Editing a minibinder against a Tox-REase-5 domain-containing protein

A phenylalanine on a short target helix, between a serine and another phenylalanine, marks this site on the Tox-REase-5 domain-containing protein of Providencia rustigianii. The binder is a helical miniprotein of 69 residues. All structures and outcomes here are computed, and no affinity has been measured.

Target sequence: MPCIVPHQNDITNTRTPNAYAYQARICNTQIRTVDTPTGQLKYIDEWKCTIPVPTRTTNPLVEFDGWKPDECNFIETKDNFDFAFDKDGRVKSFFSKGGKPLKQASEQNWLCEFPLKKKSYSDWHFSQKNMYLFCTEIFQSLPQIRTHHTT

Starting binder: MEDLEKLSIEELKEAAKEFQRILNRLKKEKGELDFVSDEELDEDIKDYNKQDAINALIEIIEDVEDAAQ

The predicted pose of the binder on its target:
Amino acid sequence: MPCIVPHQNDITNTRTPNAYAYQARICNTQIRTVDTPTGQLKYIDEWKCTIPVPTRTTNPLVEFDGWKPDECNFIETKDNFDFAFDKDGRVKSFFSKGGKPLKQASEQNWLCEFPLKKKSYSDWHFSQKNMYLFCTEIFQSLPQIRTHHTT
Amino acid sequence: MEDLEKLSIEELKEAAKEFQRILNRLKKEKGELDFVSDEELDEDIKDYNKQDAINALIEIIEDVEDAAQ
Repeated sequence: MPCIVPHQNDITNTRTPNAYAYQARICNTQIRTVDTPTGQLKYIDEWKCTIPVPTRTTNPLVEFDGWKPDECNFIETKDNFDFAFDKDGRVKSFFSKGGKPLKQASEQNWLCEFPLKKKSYSDWHFSQKNMYLFCTEIFQSLPQIRTHHTT
Repeated sequence: MEDLEKLSIEELKEAAKEFQRILNRLKKEKGELDFVSDEELDEDIKDYNKQDAINALIEIIEDVEDAAQ
């Protein structure tokens, strides 16, 4: 049985603070600041789902940025990907096979399609048009992944 | 990925090529055919500012980590 639990991600030293600000806004979560004796730490809440597979030594783990149980939806956000596209909006060679985002979407689609029996979708929100268009194309075979251009 | 901010743009670009070569080797061992040559990567990153170079290096390193599993 899939197990969905919250997880606090430590983003204190992030090199992409704008991406986490976007994540917090889209997922309706907060970036929290915690004072400690050695300085301020920053966290954002995310979600993990583990799927028990009897034949494996480690269970599959699927991560996502947001979770809306009332809508049976997962949420993923992507910002700061324009570097992977040229001036004509074409994907650059090093990224042309989709990289980690395609792997991530495939895992989330597998989770939604099989363990969750097609009852859930993962809604991917892209701040940047080129990444939105690219992922919309490469995710066409992933029926549980829905893409949105969300500014 | 310690202090990438301390590397020059040239050092970041060279690191990206080094990791891409590792990725190509790992993909070849798995029978995949979608390699990226040094020449293709150089063209992709030639006009990068420092942040773009850092972002690309991180993505390539993550692909290496995934391929190494």

That phenylalanine is the target's F94, and its neighbours include F83, K92 and K97. Edits are always to the binder. Each mutant is built from, and compared with, the working design, meaning the best one so far.

1. What do D34N and F35L do in a binder loop? Prediction: the mutant binds far more weakly. D34 rests against target K97, while F35 has no steady target contact. The mutant cannot be placed with confidence. Losing a negative charge beside the lysine, or an aromatic ring that supports the loop, could explain this, but the edits cannot be separated.

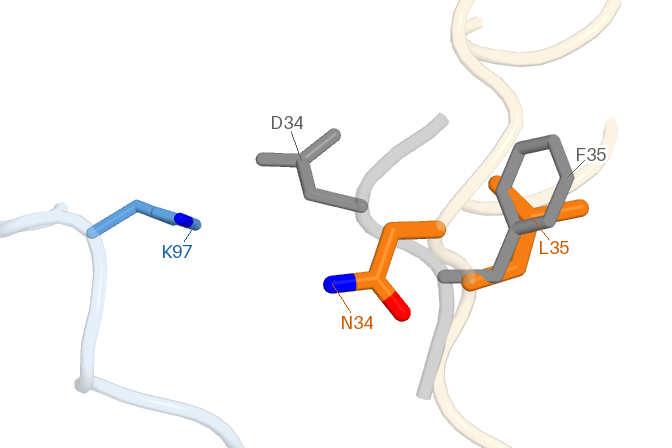
D34N and F35L laid onto the earlier pose near K97, with old side chains gray, new ones orange and target residues blue. In every panel, a dashed line is a polar contact in that particular model; a bond that most other predictions lack is treated as absent in the text.

2. How does D52S fare in helix 4? Prediction: affinity is much lower. D52 lies against target F83, and with serine no reliable pose emerges. The shorter side chain may cover the ring less well, or the aspartate may help stabilize the start of its helix.

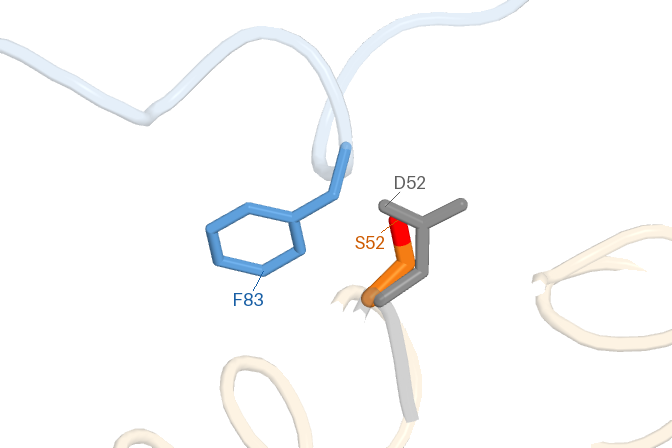
D52S laid onto the earlier pose beside target F83.

3. What follows from A56T, a turn along that helix? Prediction: binding is diminished. A56 touches target F83 and F94, whereas the mutant's placement is uncertain. A polar hydroxyl is probably a poor match for the space between these nonpolar rings.

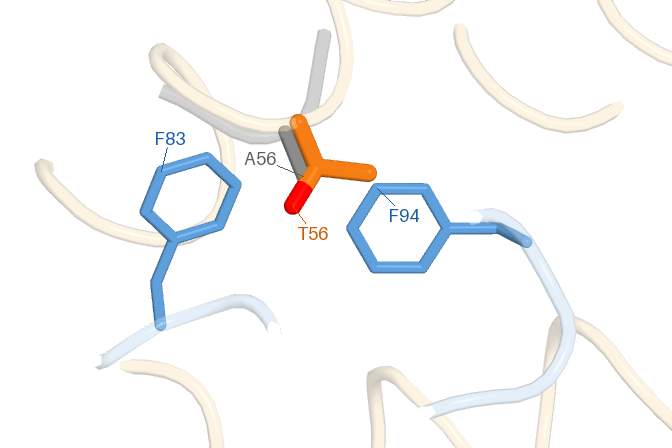
A56T with target F83 and F94.

4. What about E59Y, also in helix 4? Prediction: this mutant binds far more tightly and becomes the working design. The glutamate lies against target F81 and F83, while the tyrosine meets F83, F94 and F95. An aromatic ring plausibly suits this cluster much better than a charge does. Elsewhere, binder V36 gains contact with F94 and K97, and the backbone of binder F35 hydrogen-bonds to K97, although binder D66 loses its salt bridge to target K103.

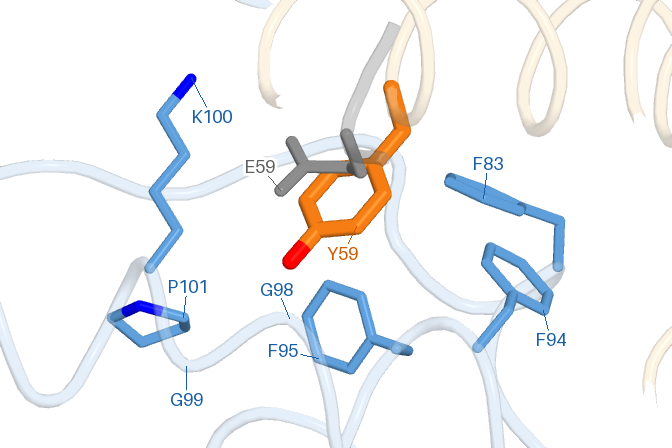
E59Y with target F83, F94, F95 and the stretch from G98 to P101.

5. What happens with D44M in helix 3? Prediction: affinity falls sharply. D44 nestles against target K92, S93 and F94. Its backbone hydrogen-bonds to K92, and its side chain to the backbone of S93 and F94. Methionine cannot replace those carboxylate bonds, which likely explains why no dependable pose is found.

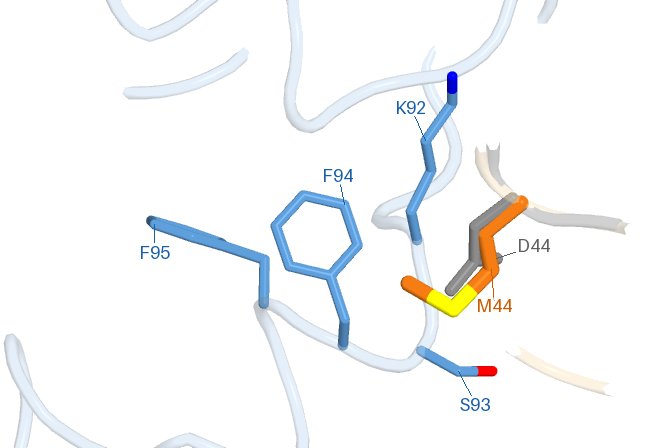
D44M laid onto the earlier pose beside target K92, S93, F94 and F95.

6. How do I22E in helix 2 and A56I in helix 4 fare together? Prediction: they boost binding, and both join E59Y in the working design. Position 22 has no steady target contact before or after. I56 touches target F83 and F94 as alanine did, while binder L41 and I60 lose their packing against F94. Isoleucine may fill the space more fully, and since it is branched like threonine, polarity seems the likelier problem with A56T. Still, neither edit can be credited alone.

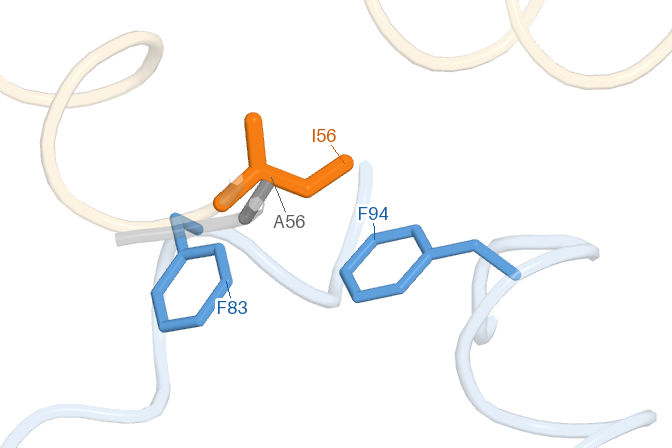
A56I with target F83 and F94.

7. What does E65W do late in helix 4? Prediction: the mutant binds more weakly. E65 forms a salt bridge with target R15, whereas tryptophan finds no lasting partner, although binder L4 now touches R15. A bulky nonpolar ring left without a partner may be the cost.

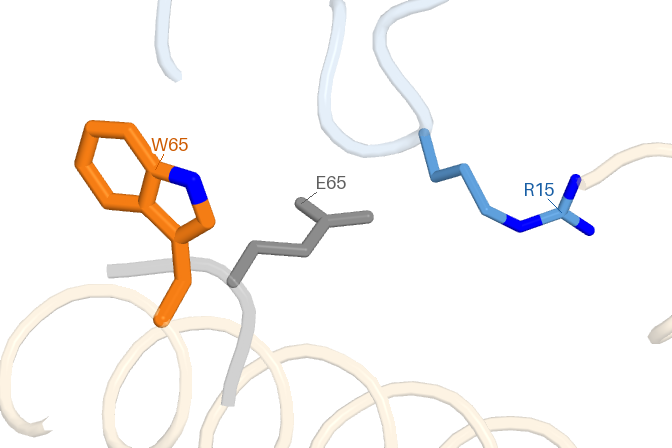
E65W near target R15.

8. What comes of M1Y and E5D at the binder's N-terminus? Prediction: affinity is lower. M1 rests on target R15, but Y1 makes no steady contact. D5 grazes R15, which E5 did not, and binder L4 also reaches it. The E65 salt bridge disappears, as does a contact that Y59 makes with target F81 in the working design. Rearrangement around R15 may contribute, with neither edit isolated.

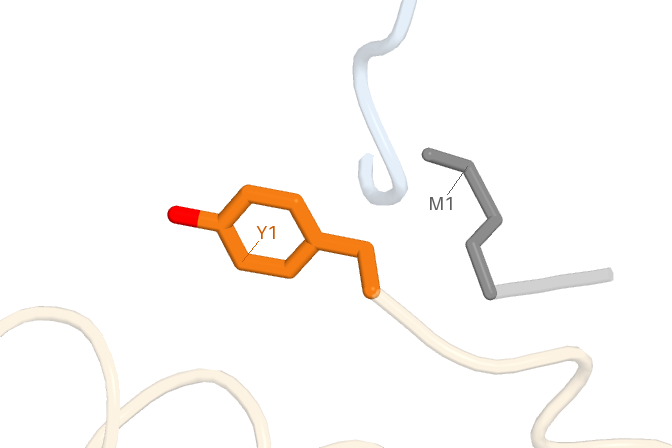
M1Y, with the old binder laid onto the new pose and no target residue near enough to draw.

9. How does helix 4 respond to N55E and D63Q? Prediction: the pair diminishes binding. E55 keeps the asparagine's contact with target F83 and adds N80. D63 has a salt bridge with target K100, which neutral Q63 only brushes. Binder F35, V36 and E40 also lose their respective hydrogen bond, packing and salt bridge with target K97. These losses may outweigh the added contact, though either edit could be responsible.

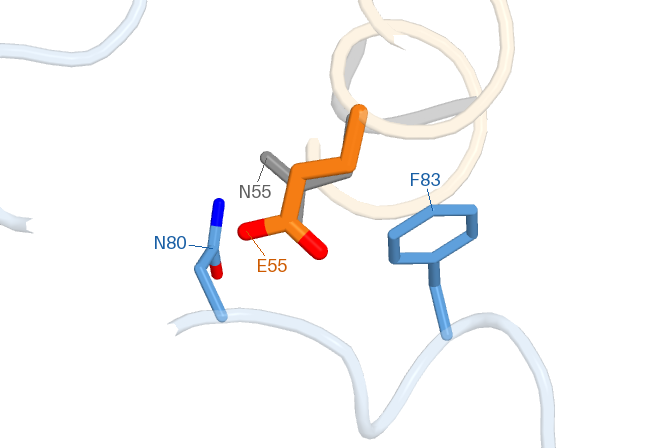
N55E with target N80 and F83.

10. And E62L with E65Q, on the same helix? Prediction: affinity is about the same, so the working design stays. E62 skims target R15 and T16, and E65 pairs with R15. Neither replacement holds a steady contact, and Y59 loses F81. The salt bridge therefore looks dispensable, suggesting that its loss alone does not explain E65W.

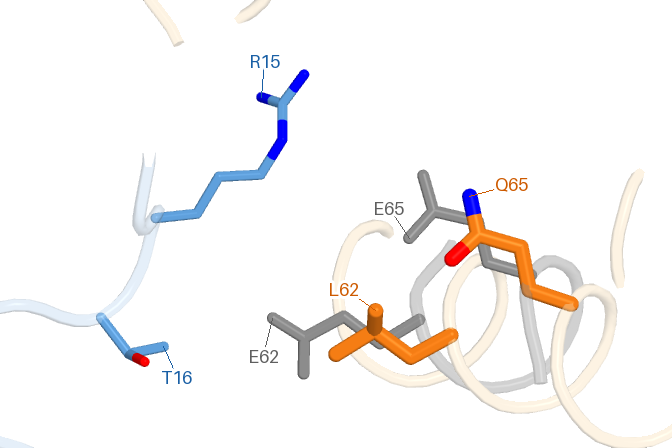
E62L and E65Q near target R15 and T16.

11. What is the effect of V36Q and Q69N, both in loop regions? Prediction: binding is weaker. V36 touches target F94 and K97, but glutamine keeps only F94. The shorter N69 drops Q69's hydrogen bond to target N59. Binder F35 and E40 also lose their bonds to K97. A new salt bridge from D34 to K97 and a hydrogen bond from N55 to target N80 apparently do not compensate, and the edits' separate effects are unknown.

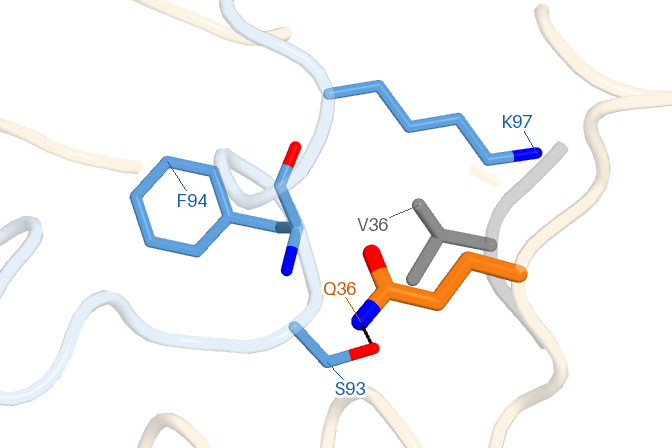
V36Q with target S93, F94 and K97.

12. What does L41I do in helix 3? Prediction: binding is essentially unchanged, and the edit is not kept. Both side chains only graze target F94, so swapping these similar nonpolar shapes probably matters little.

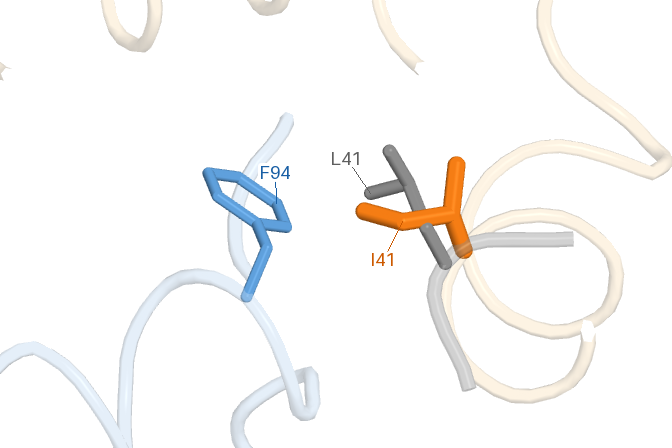
L41I beside target F94.

13. How about Y48N, in the loop before helix 4? Prediction: affinity stays about level, and Y48 is retained. The tyrosine touches target F83 and K92 and hydrogen-bonds to the F83 backbone, while asparagine has no steady contact. The D44–F94 packing, Y59–F81 contact and E65–R15 salt bridge go too, though binder V36 and E40 gain target S93. The contacts do not readily explain why so much loss is tolerated.

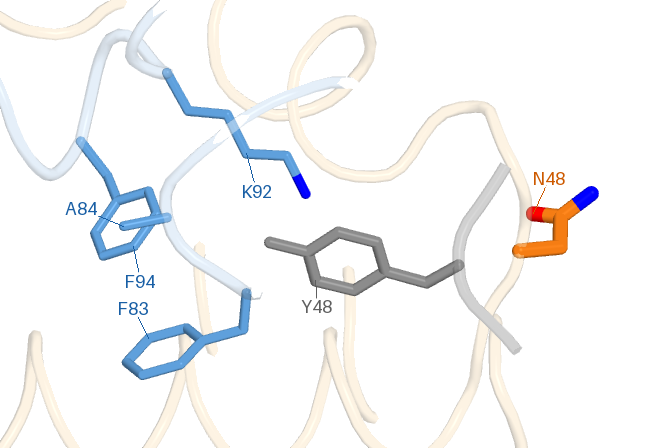
Y48N with target F83, A84, K92 and F94.

14. What do M1Y and Q69Y do at the binder's two ends? Prediction: the mutant binds much more weakly. M1's contact with target R15 and Q69's hydrogen bond to target N59 both vanish, along with the E65 salt bridge. Neither tyrosine settles on the target. Both mutants carrying M1Y fare worse, but it never appears alone, and these peripheral losses hardly explain so large a drop.

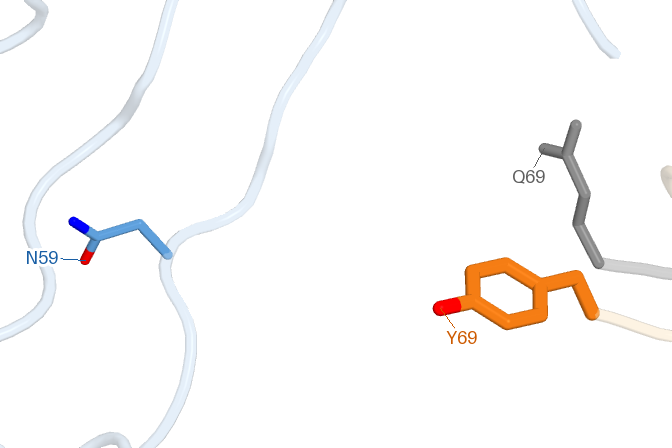
Q69Y near target N59.

15. What results from D44H in helix 3 with E62N in helix 4? Prediction: affinity is far lower. The mutant has no trustworthy pose. E62 only skims target R15 and T16, whereas D44 hydrogen-bonds to K92, S93 and F94. Given the D44M result, losing the aspartate is the likelier cause, although E62N may contribute.

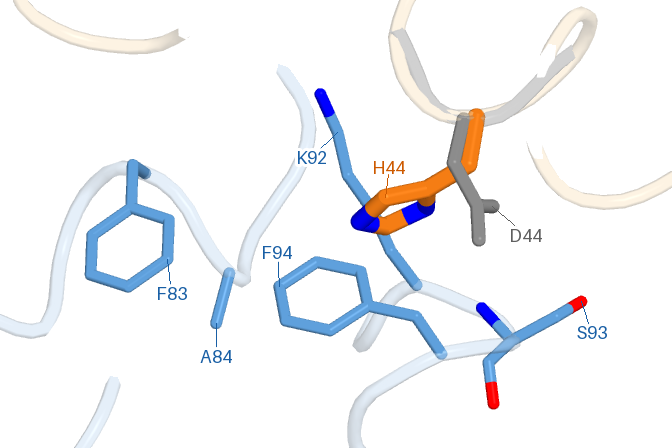
D44H laid onto the earlier pose with target F83, A84, K92, S93 and F94.

16. What does D63M do in helix 4? Prediction: binding hardly changes, so D63 stays. Methionine gives up the salt bridge to target K100 but still lies against that residue, perhaps along the lysine's nonpolar stem. Charge thus seems optional here, which argues against blaming the N55E and D63Q result on that bridge alone.

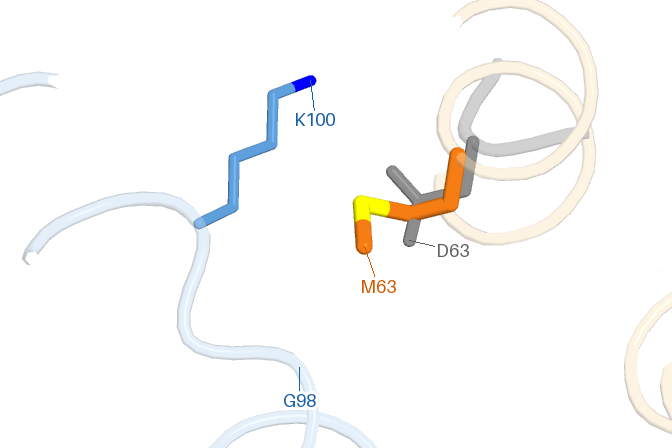
D63M with target G98 and K100.

The best design overall comes from mutant 6. It carries I22E, A56I and E59Y, has a confidently modelled interface, and is predicted to bind far more tightly than the starting binder.

Final binder: MEDLEKLSIEELKEAAKEFQRELNRLKKEKGELDFVSDEELDEDIKDYNKQDAINILIYIIEDVEDAAQ

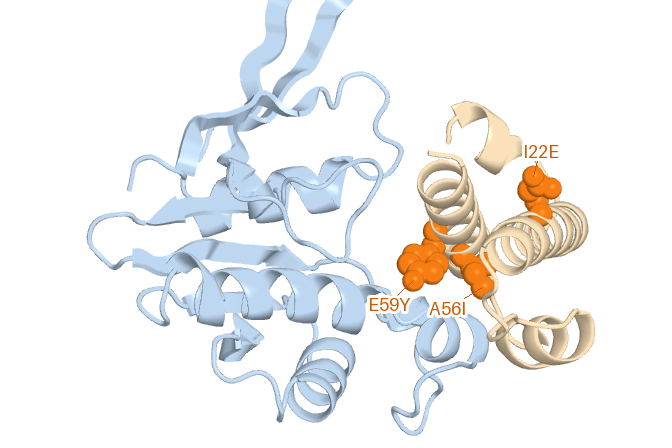
The final complex, with the target pale blue, the binder pale orange and side chains that differ from the start as orange spheres.

For this target, the predictions favor nonpolar cover for the phenylalanine cluster, held beside precise hydrogen bonds. At binder position 59 they favor an aromatic tyrosine, which meets target F81, F83, F94 and F95 in the final model. Position 56 suits a nonpolar side chain against F83 and F94, with isoleucine supported only alongside I22E. They also favor aspartate at 44, bonding to the backbone of target S93 and F94, and at 52, beside F83. With less certainty, they support preserving binder D34, F35 and V36 around target K97, and the original chain ends.

Positions 41, 48, 62 and 63 tolerate some change, as does 65 with glutamine, and the salt bridges to target R15 and K100 appear optional. The predictions argue against replacing D44, shortening D52 to serine, placing a hydroxyl at 56, or adding aromatic bulk at the edges where it finds no partner.